# Fitting a nanobody to a GSKIP domain, one question at a time

The target is a GSKIP domain-containing protein from Harpellales, an order of fungi. The sequence used here may be one domain of a longer protein. Target sequence: MFSANDELNETIKEHLYGISTCKMIELKDGNARALLKLLEGDELLIELSEKYYRIIEIKNSNNPNLFKLNYNYESLTALLRDSSMKFQDQMYKELVSKLEKFA

The binder is a nanobody, a single antibody domain that reaches its target mainly through three loops, CDR1, CDR2 and CDR3. Starting binder sequence: QVQLQESGGGTVQPGGSLKLSCSAAPEISSLILQMGWFRQAPGQEREFVAGIDLLRGITYYADSVKGRFTISRDNAMNAVYLQMNSVKAEDTAVYYCAASLTSEPTTRPEDYDYWGQGTQVTVSS

The two are predicted to dock like this:
Amino acid sequence: MFSANDELNETIKEHLYGISTCKMIELKDGNARALLKLLEGDELLIELSEKYYRIIEIKNSNNPNLFKLNYNYESLTALLRDSSMKFQDQMYKELVSKLEKFA
Amino acid sequence: QVQLQESGGGTVQPGGSLKLSCSAAPEISSLILQMGWFRQAPGQEREFVAGIDLLRGITYYADSVKGRFTISRDNAMNAVYLQMNSVKAEDTAVYYCAASLTSEPTTRPEDYDYWGQGTQVTVSS
């Protein structure tokens, strides 16, 4: 069945075009965590709990005030779009690429 | 309990082939992002052999095995394989399956979080 770890793993896979690296964090409480390295180089500890994605810690950033700590996002896409301009650029490129395939 | 399980070790003649398998327990399969093989000969340090990025399917190899060994993954079975071809005496070692929670490719043993028990490969005539 789908665990929180399964869900987080699958959504990270869907967003590989717009993140640098990730590291999964083992939890035994039914929640899922990962350390994400943004294309900007910032490192964010994120958690999926119930149905919300949150930044629970800013591990490495020159300007941590750019991030909304403990804010509930409905999706990893929303979190990344709000947190990473380079993610927004890559998401746009993915959309353009898909439209070109239909042209 | 057992998180990574190797199989397929044994004795093989020089120039021969052998296939190693490693399966990950369901409990860790959603956490691991890299899988790989290391080996250790008597009196030597554990050395990297081959690795695979489980997110993108990208493979990478130690120079000593390039062109002779192939790592692959069974996407349905949470398993990885090491196909060993054209084996040489210097390939004799205990082979360890290892898994990492990081997406960054790495050849350093300390970056791997889970380890199998090892399987002996002996190349002898």
């Amino acid at each position: 069945m789908f665990s929180a770890n399964d869900e987080l793993n699958e959504t990270i896979k869907e967003h590989l075009y717009g993140i640098s690296t990730c590291k999964m964090i083992e939890l035994k409480d039914g929640n899922a965590r990962a350390l994400l390295k943004l294309l900007e180089g910032d490192e964010l500890l994120i958690e999926l709990s119930e149905k919300y994605y949150r930044i629970i810690e800013i591990k490495n950033s020159n300007n941590p005030n750019l991030f909304k700590l403990n804010y509930n996002y409905e999706s990893l896409t929303a979190l990344l779009r709000d947190s990473s301009m380079k993610f927004q650029d890559q998401m746009y490129k993915e959309l353009v690429s898909k439209l070109e395939k239909f042209a | 309990q057992v998180q990574l399980q190797e199989s397929g070790g044994g004795t093989v003649q020089p120039g021969g082939s052998l296939k190693l398998s490693c399966s990950a327990a369901p409990e860790i399969s959603s956490l691991i992002l890299q899988m790989g093989w290391f080996r250790q000969a008597p009196g030597q340090e554990r050395e990297f052999v081959a690795g695979i990025d489980l997110l993108r399917g990208i493979t990478y190899y130690a120079d000593s095995v390039k062109g002779r060994f192939t790592i692959s993954r069974d996407n349905a079975m949470n398993a990885v394989y090491l196909q060993m071809n054209s084996v040489k005496a210097e390939d004799t070692a205990v082979y360890y399956c290892a898994a990492s929670l990081t997406s960054e490719p790495t050849t350093r043993p300390e970056d791997y979080d889970y380890w199998g028990q090892g399987t002996q490969v002996t190349v002898s005539s």

Residues are numbered sequentially along each chain as shown, not by an antibody scheme. The site on the target combines helix residues N5, D6, N9, I12 and K13, strand residues T21, C22, K23 and M24, and loop residues S3, L16, I25 and E26. It therefore offers nonpolar side chains (I12, L16, M24) among polar and charged ones.

Every structure and outcome below is a structure model's prediction, and none has been tested in the laboratory. Each mutant is compared with the current lead, the best design up to that point.

## Around C22, M24 and E26

What happens if L31, in CDR1 of the starting design, becomes a bulkier aromatic, L31F? The predicted effect is strongly negative, and the start remains the current lead. L31 lies against M24 and E26 of the target. With F31, the model cannot settle on a placement for the binder, so there are no new contacts to compare. The larger, rigid ring may simply not fit where leucine does.

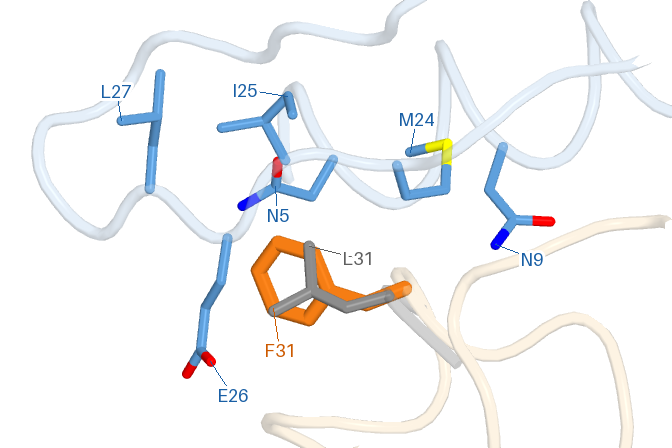
L31F, with the old side chain in gray, the new one in orange and target residues including N5, M24 and E26 in blue. Here and below, any dashes link polar atoms that lie close in one sampled model; the text follows the consensus of the predictions, so the two can differ.

Y114, in CDR3, differs from phenylalanine by a single hydroxyl group. How much does Y114F matter? A great deal: the predicted effect is strongly negative, and Y114 stays. In the current lead, Y114 hydrogen-bonds to the target's E26. Phenylalanine has no hydroxyl with which to do so, which probably contributes to the loss of a dependable modelled pose.

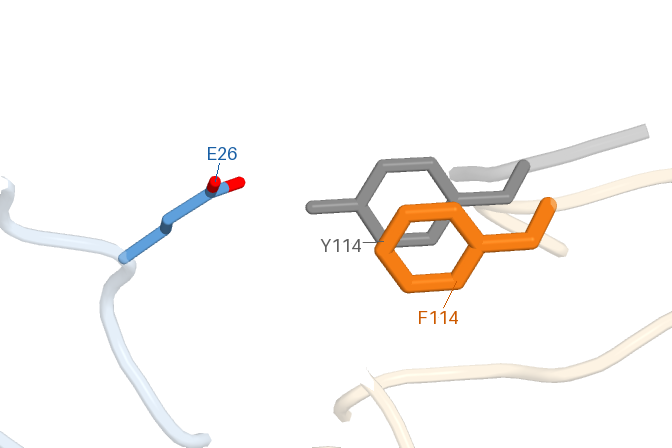
Y114F beside target residue E26.

Would a slightly smaller nonpolar residue serve at CDR1 position 33, as in L33V? Here too the predicted effect is strongly negative, and the change is dropped. L33 touches C22 and M24 on the target strand, whereas the V33 mutant has no reliable predicted position. Valine is still nonpolar but smaller, so it may fill this spot less well.

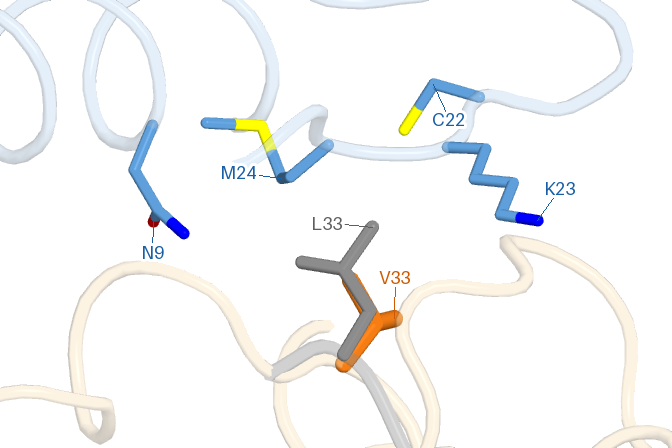
L33V, laid onto the earlier design's pose, near target residues C22, K23 and M24.

## Around L16

R56, in CDR2, is long and charged. Can an aromatic with a hydroxyl, R56Y, take its place? The predicted effect is strongly negative, so R56 is kept. The arginine rests against the target's L16, and once it is replaced the binder's placement becomes uncertain. The recorded contacts do not show why tyrosine fares so badly.

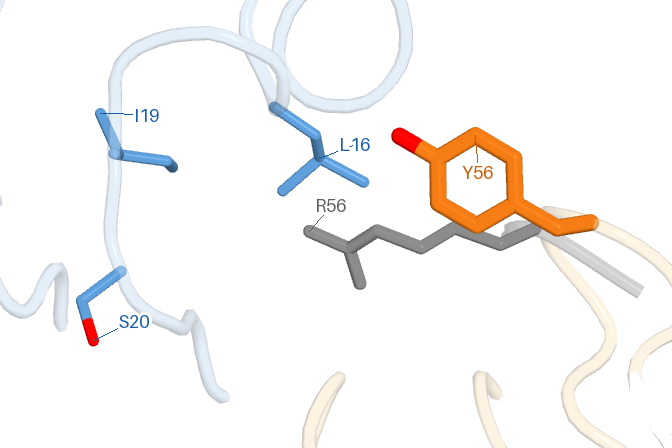
R56Y near target residues L16, I19 and S20.

What if the same arginine becomes a plain nonpolar residue, R56I, while CDR1 takes I32L? The predicted effect is negative, though less severely so, and neither change is kept. Residue 32 makes only marginal contact with the target's N9 before and after. At position 56, the contact with L16 shrinks to almost nothing, perhaps because isoleucine is shorter than arginine. The pair was modelled together, so the loss cannot be assigned to either change.

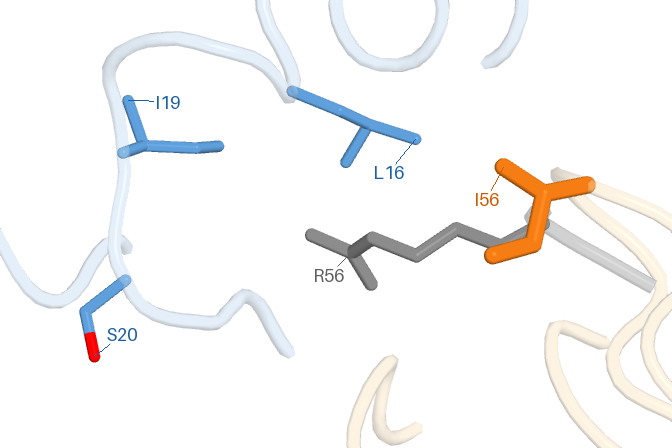
R56I, one of two changes in this mutant, near target residues L16, I19 and S20.

## T21, the N5–D6 helix and K23

E104D, in CDR3, keeps the negative charge but shortens the side chain. Does the length matter? The predicted effect is neutral, and E104 stays in the current lead. E104 lies against the target's T21; D104 does the same and adds a hydrogen bond to it. Meanwhile S103 loses its packing against C22, which may offset that gain.

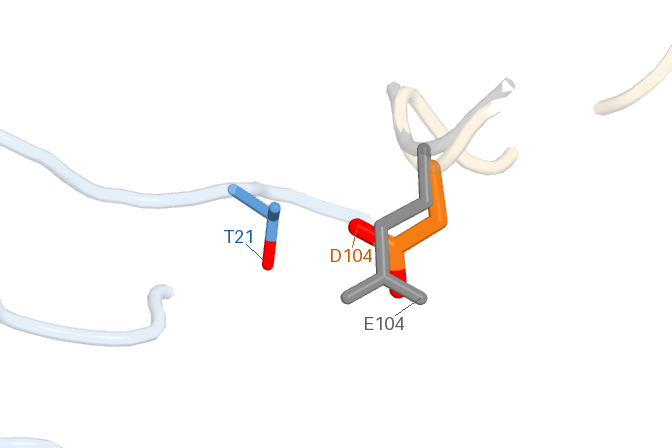
E104D beside target residue T21.

Next, two changes come together: S30G in CDR1, which removes a side chain, and D53N in CDR2, which removes a charge. What do they do? The predicted effect is again neutral, and neither is carried forward. S30 touches N5 and D6, hydrogen-bonds to D6, and makes a backbone hydrogen bond to N9. G30 keeps only the bond to N9. Residue 53 has no lasting contact with the target in either version. The contacts do not explain why losing those at position 30 costs so little here.

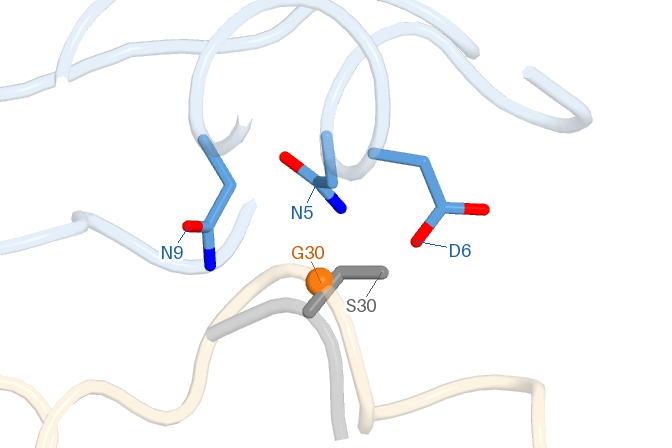
S30G, one of two changes in this mutant, near target residues N5, D6 and N9.

Can CDR3 accept a proline at position 102, T102P? The predicted effect is strongly negative, and T102 remains. Threonine sits against the target's K23, while the proline mutant yields no trustworthy pose. Its neighbors, L101 and S103, both pair with the target through their backbones. Proline's rigid ring may disturb that stretch of the loop.

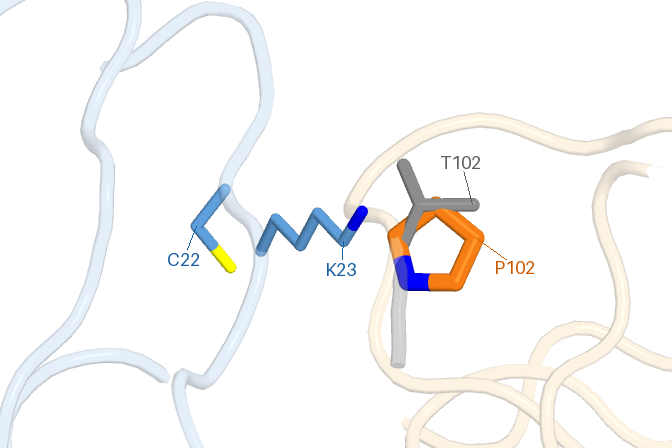
T102P, laid onto the earlier design's pose, near target residues C22 and K23.

## Around M24

What does a larger, aromatic side chain do at CDR3 position 101, in L101F? The predicted effect is positive, and this mutant becomes the current lead. The list of contacts is unchanged: both residues lie against M24 and share a backbone-to-backbone hydrogen bond with it. A likely reason for the gain is that phenylalanine offers M24 more nonpolar surface.

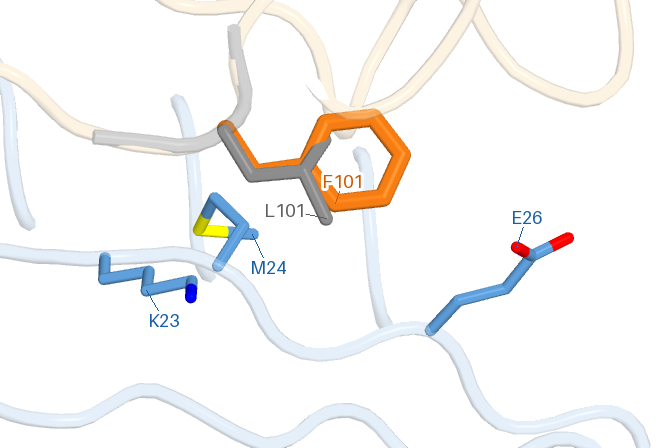
L101F near target residues K23, M24 and E26.

Now that position 101 holds phenylalanine, what if it becomes small and polar, F101N? The predicted effect is strongly negative, and F101 stays. N101 still touches M24 and keeps the backbone bond, but other contacts vanish: the hydrogen bond from S30 to D6, the packing of S103 on C22, and the hydrogen bond from Y114 to E26. A polar side chain probably suits nonpolar M24 poorly, and the backbone bond alone does not make up for it.

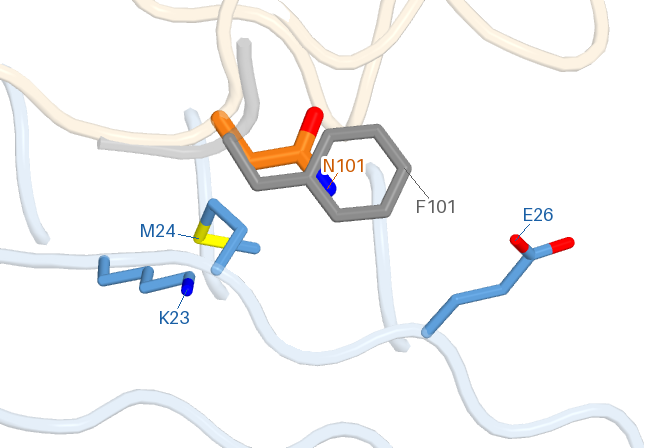
F101N near target residues K23, M24 and E26.

## L16 and K23 again

Consider R56F in CDR2 together with T102S in CDR3. Does this pair help? The predicted effect is neutral, and the current lead is unchanged. F56 still rests on L16, and S102 still rests on K23. The binder's D113 also gains a salt bridge with K23, yet the overall prediction does not improve. Each new residue keeps its predecessor's contact, which fits the neutral result.

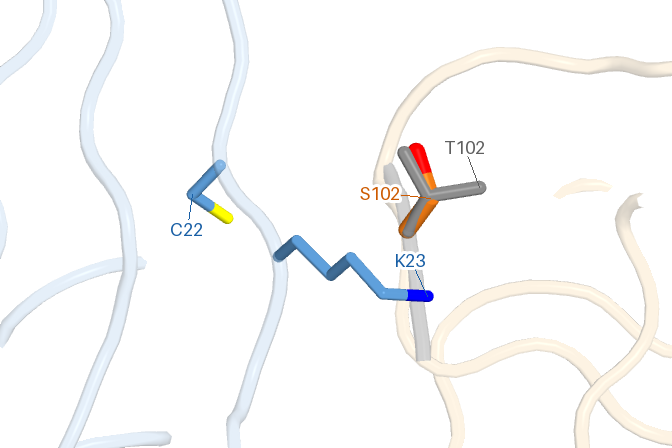
T102S, one of two changes in this mutant, near target residues C22 and K23.

What if position 56 loses its side chain altogether, R56G, while I28L is made in CDR1? The predicted effect is negative, and both changes are dropped. G56 no longer reaches L16, and L28 loses the marginal contact that I28 had with E26. The salt bridge between D113 and K23 appears here as well, without rescuing the mutant. Losing the contact with L16 may be part of the cost, but the two changes are not separated.

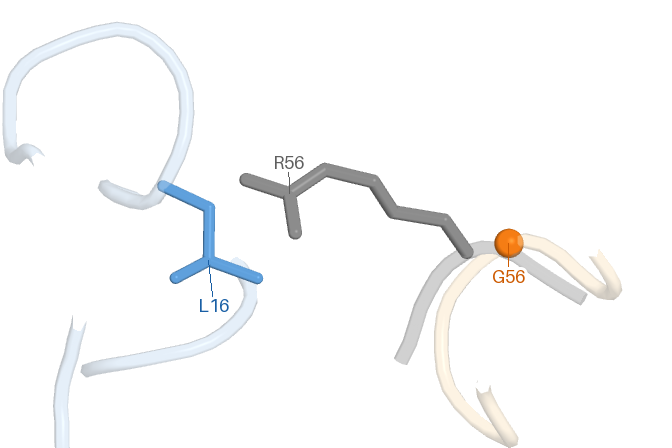
R56G, one of two changes in this mutant, near target residue L16.

## I12, K13 and their surroundings

Two neighboring leucines in CDR2 become aromatic together, L54F and L55F. What follows? The predicted effect is positive, and both changes enter the current lead. Position 54 has no stable target contact before or after. L55 touches K13 and L16, whereas F55 touches those two and also I12 and C22. The larger nonpolar ring probably covers more of this patch. The contacts point to F55, but no mutant tests the two changes apart.

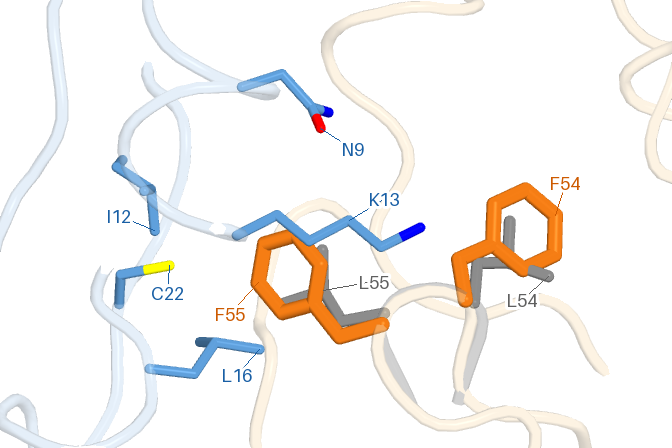
L54F and L55F near target residues I12, K13, L16 and C22.

With those rings in place, can CDR1 accept methionine, a flexible nonpolar residue, as L31M? The predicted effect is negative, and L31 is retained. Both residues touch N5, M24 and E26. The one recorded loss is the hydrogen bond from the neighboring S30 to D6. That may contribute, but the contacts do not fully explain the result.

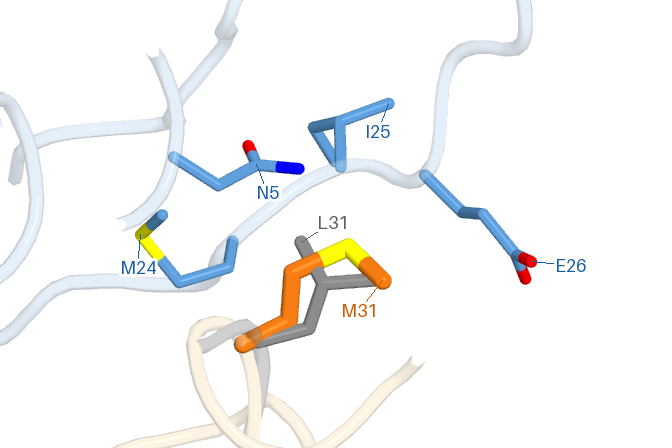
L31M near target residues N5, M24, I25 and E26.

What happens when two side chains are trimmed at once, S30G in CDR1 and E104S in CDR3? The predicted effect is negative, and the current lead stands. G30 keeps backbone hydrogen bonds, to D6 and N9, but loses the serine's packing on N5 and D6. S104 hardly reaches T21. New hydrogen bonds appear from the backbone of I32 to N9, and from the side chain of R56 to the backbones of L16 and I19, without compensating. Smaller side chains leave less to hold T21 and the helix, though the share of each change is unknown.

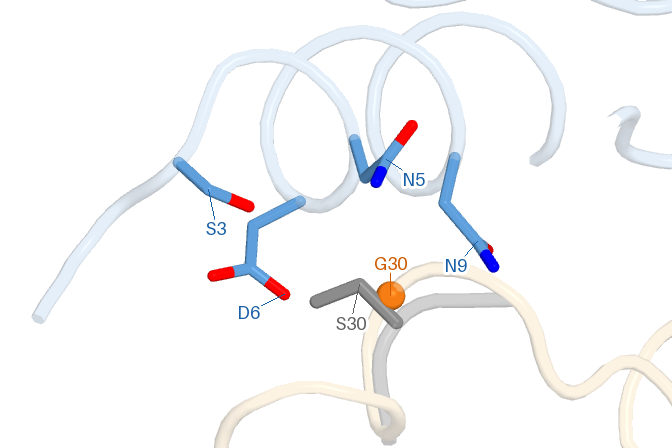
S30G, one of two changes in this mutant, near target residues S3, N5, D6 and N9.

Next, L31R puts a positive charge in CDR1 while F55G removes the ring from CDR2. Can the interface adapt? The predicted effect is strongly negative, and neither change is kept. R31 still touches M24 and E26 but no longer N5, and G55 only grazes K13 and L16. R56 finds new partners in the target's Y17 and E94, and I32 gains a backbone bond to N9. Against this, S30 loses its hydrogen bond to D6, F101 its packing on M24, and S103 its packing on C22. Loss of nonpolar surface at both positions is a plausible cause, not divisible between them.

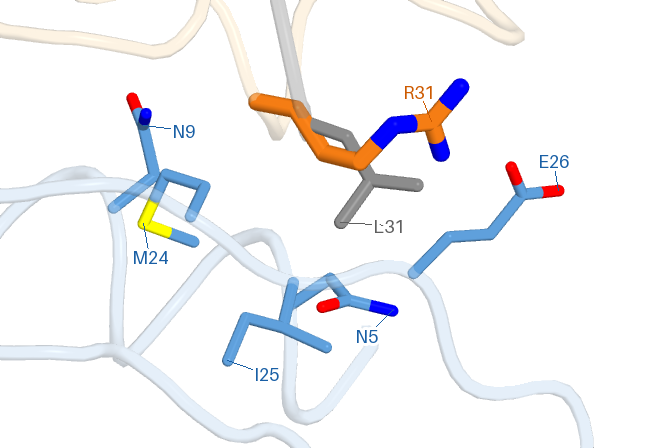
L31R, one of two changes in this mutant, near target residues N5, M24 and E26.

Finally, F55W enlarges the ring in CDR2 while F101R places a positive charge in CDR3. Is the pair an advance? The predicted effect is negative, and both phenylalanines stay. W55 keeps every contact of F55 and adds N9, including a hydrogen bond. R101 keeps its bonding to M24 but lies close to K23, which is also positively charged. That repulsion may outweigh the gains, although a cost from W55 cannot be excluded.

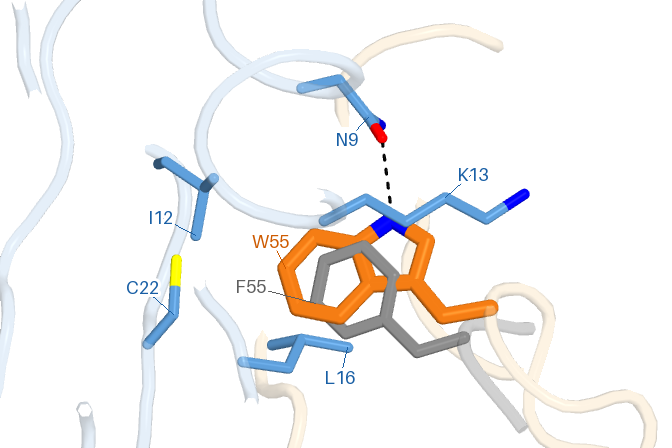
F55W, one of two changes in this mutant, near target residues N9, I12, K13, L16 and C22.

## The complete interface

The best design overall is the starting nanobody with L101F, L54F and L55F. Its predicted improvement over the start is large, and its modelled interface is confident. Final binder sequence: QVQLQESGGGTVQPGGSLKLSCSAAPEISSLILQMGWFRQAPGQEREFVAGIDFFRGITYYADSVKGRFTISRDNAMNAVYLQMNSVKAEDTAVYYCAASFTSEPTTRPEDYDYWGQGTQVTVSS

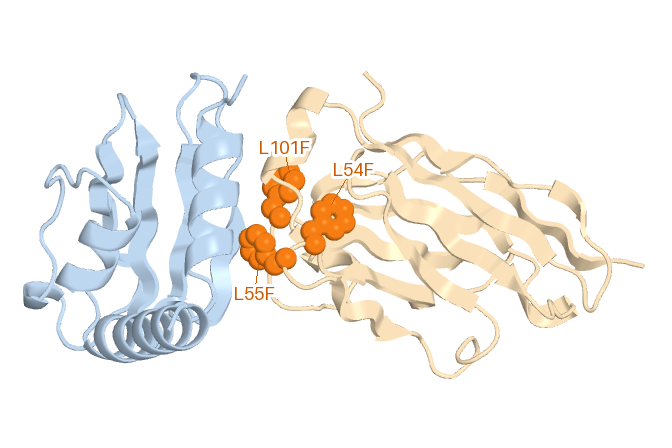
The whole final complex, with the target in pale blue, the binder in pale orange and the side chains that differ from the start as orange spheres.

## What this target wants from a binder

The predictions favor a nonpolar core with polar contacts around it. At position 101, phenylalanine suits M24 better than leucine, and asparagine is strongly disfavored. Arginine there also fails, though only alongside F55W. At position 55, a phenylalanine over I12, K13, L16 and C22 looks favorable, with the caveat that it arrived with L54F.

CDR1 calls for leucine at both 31 and 33. Phenylalanine or methionine at 31, and valine at 33, each lower the prediction on their own, so being nonpolar is not enough.

Among the polar contacts, Y114 should keep its hydroxyl for E26. Position 104 accepts either acidic residue near T21, while serine there was tried only with S30G, in a losing pair. S30 is best kept, though glycine was neutral alongside D53N. S103, which bonds to C22, was never varied.

At 102, proline is to be avoided, while serine is tolerated alongside R56F. Arginine remains the safest choice at 56: tyrosine is strongly disfavored, phenylalanine was neutral in a pair, and isoleucine and glycine appeared only in losing pairs. Above all, the predictions advise against placing positive charge near K23 or giving up nonpolar surface over M24 and L16.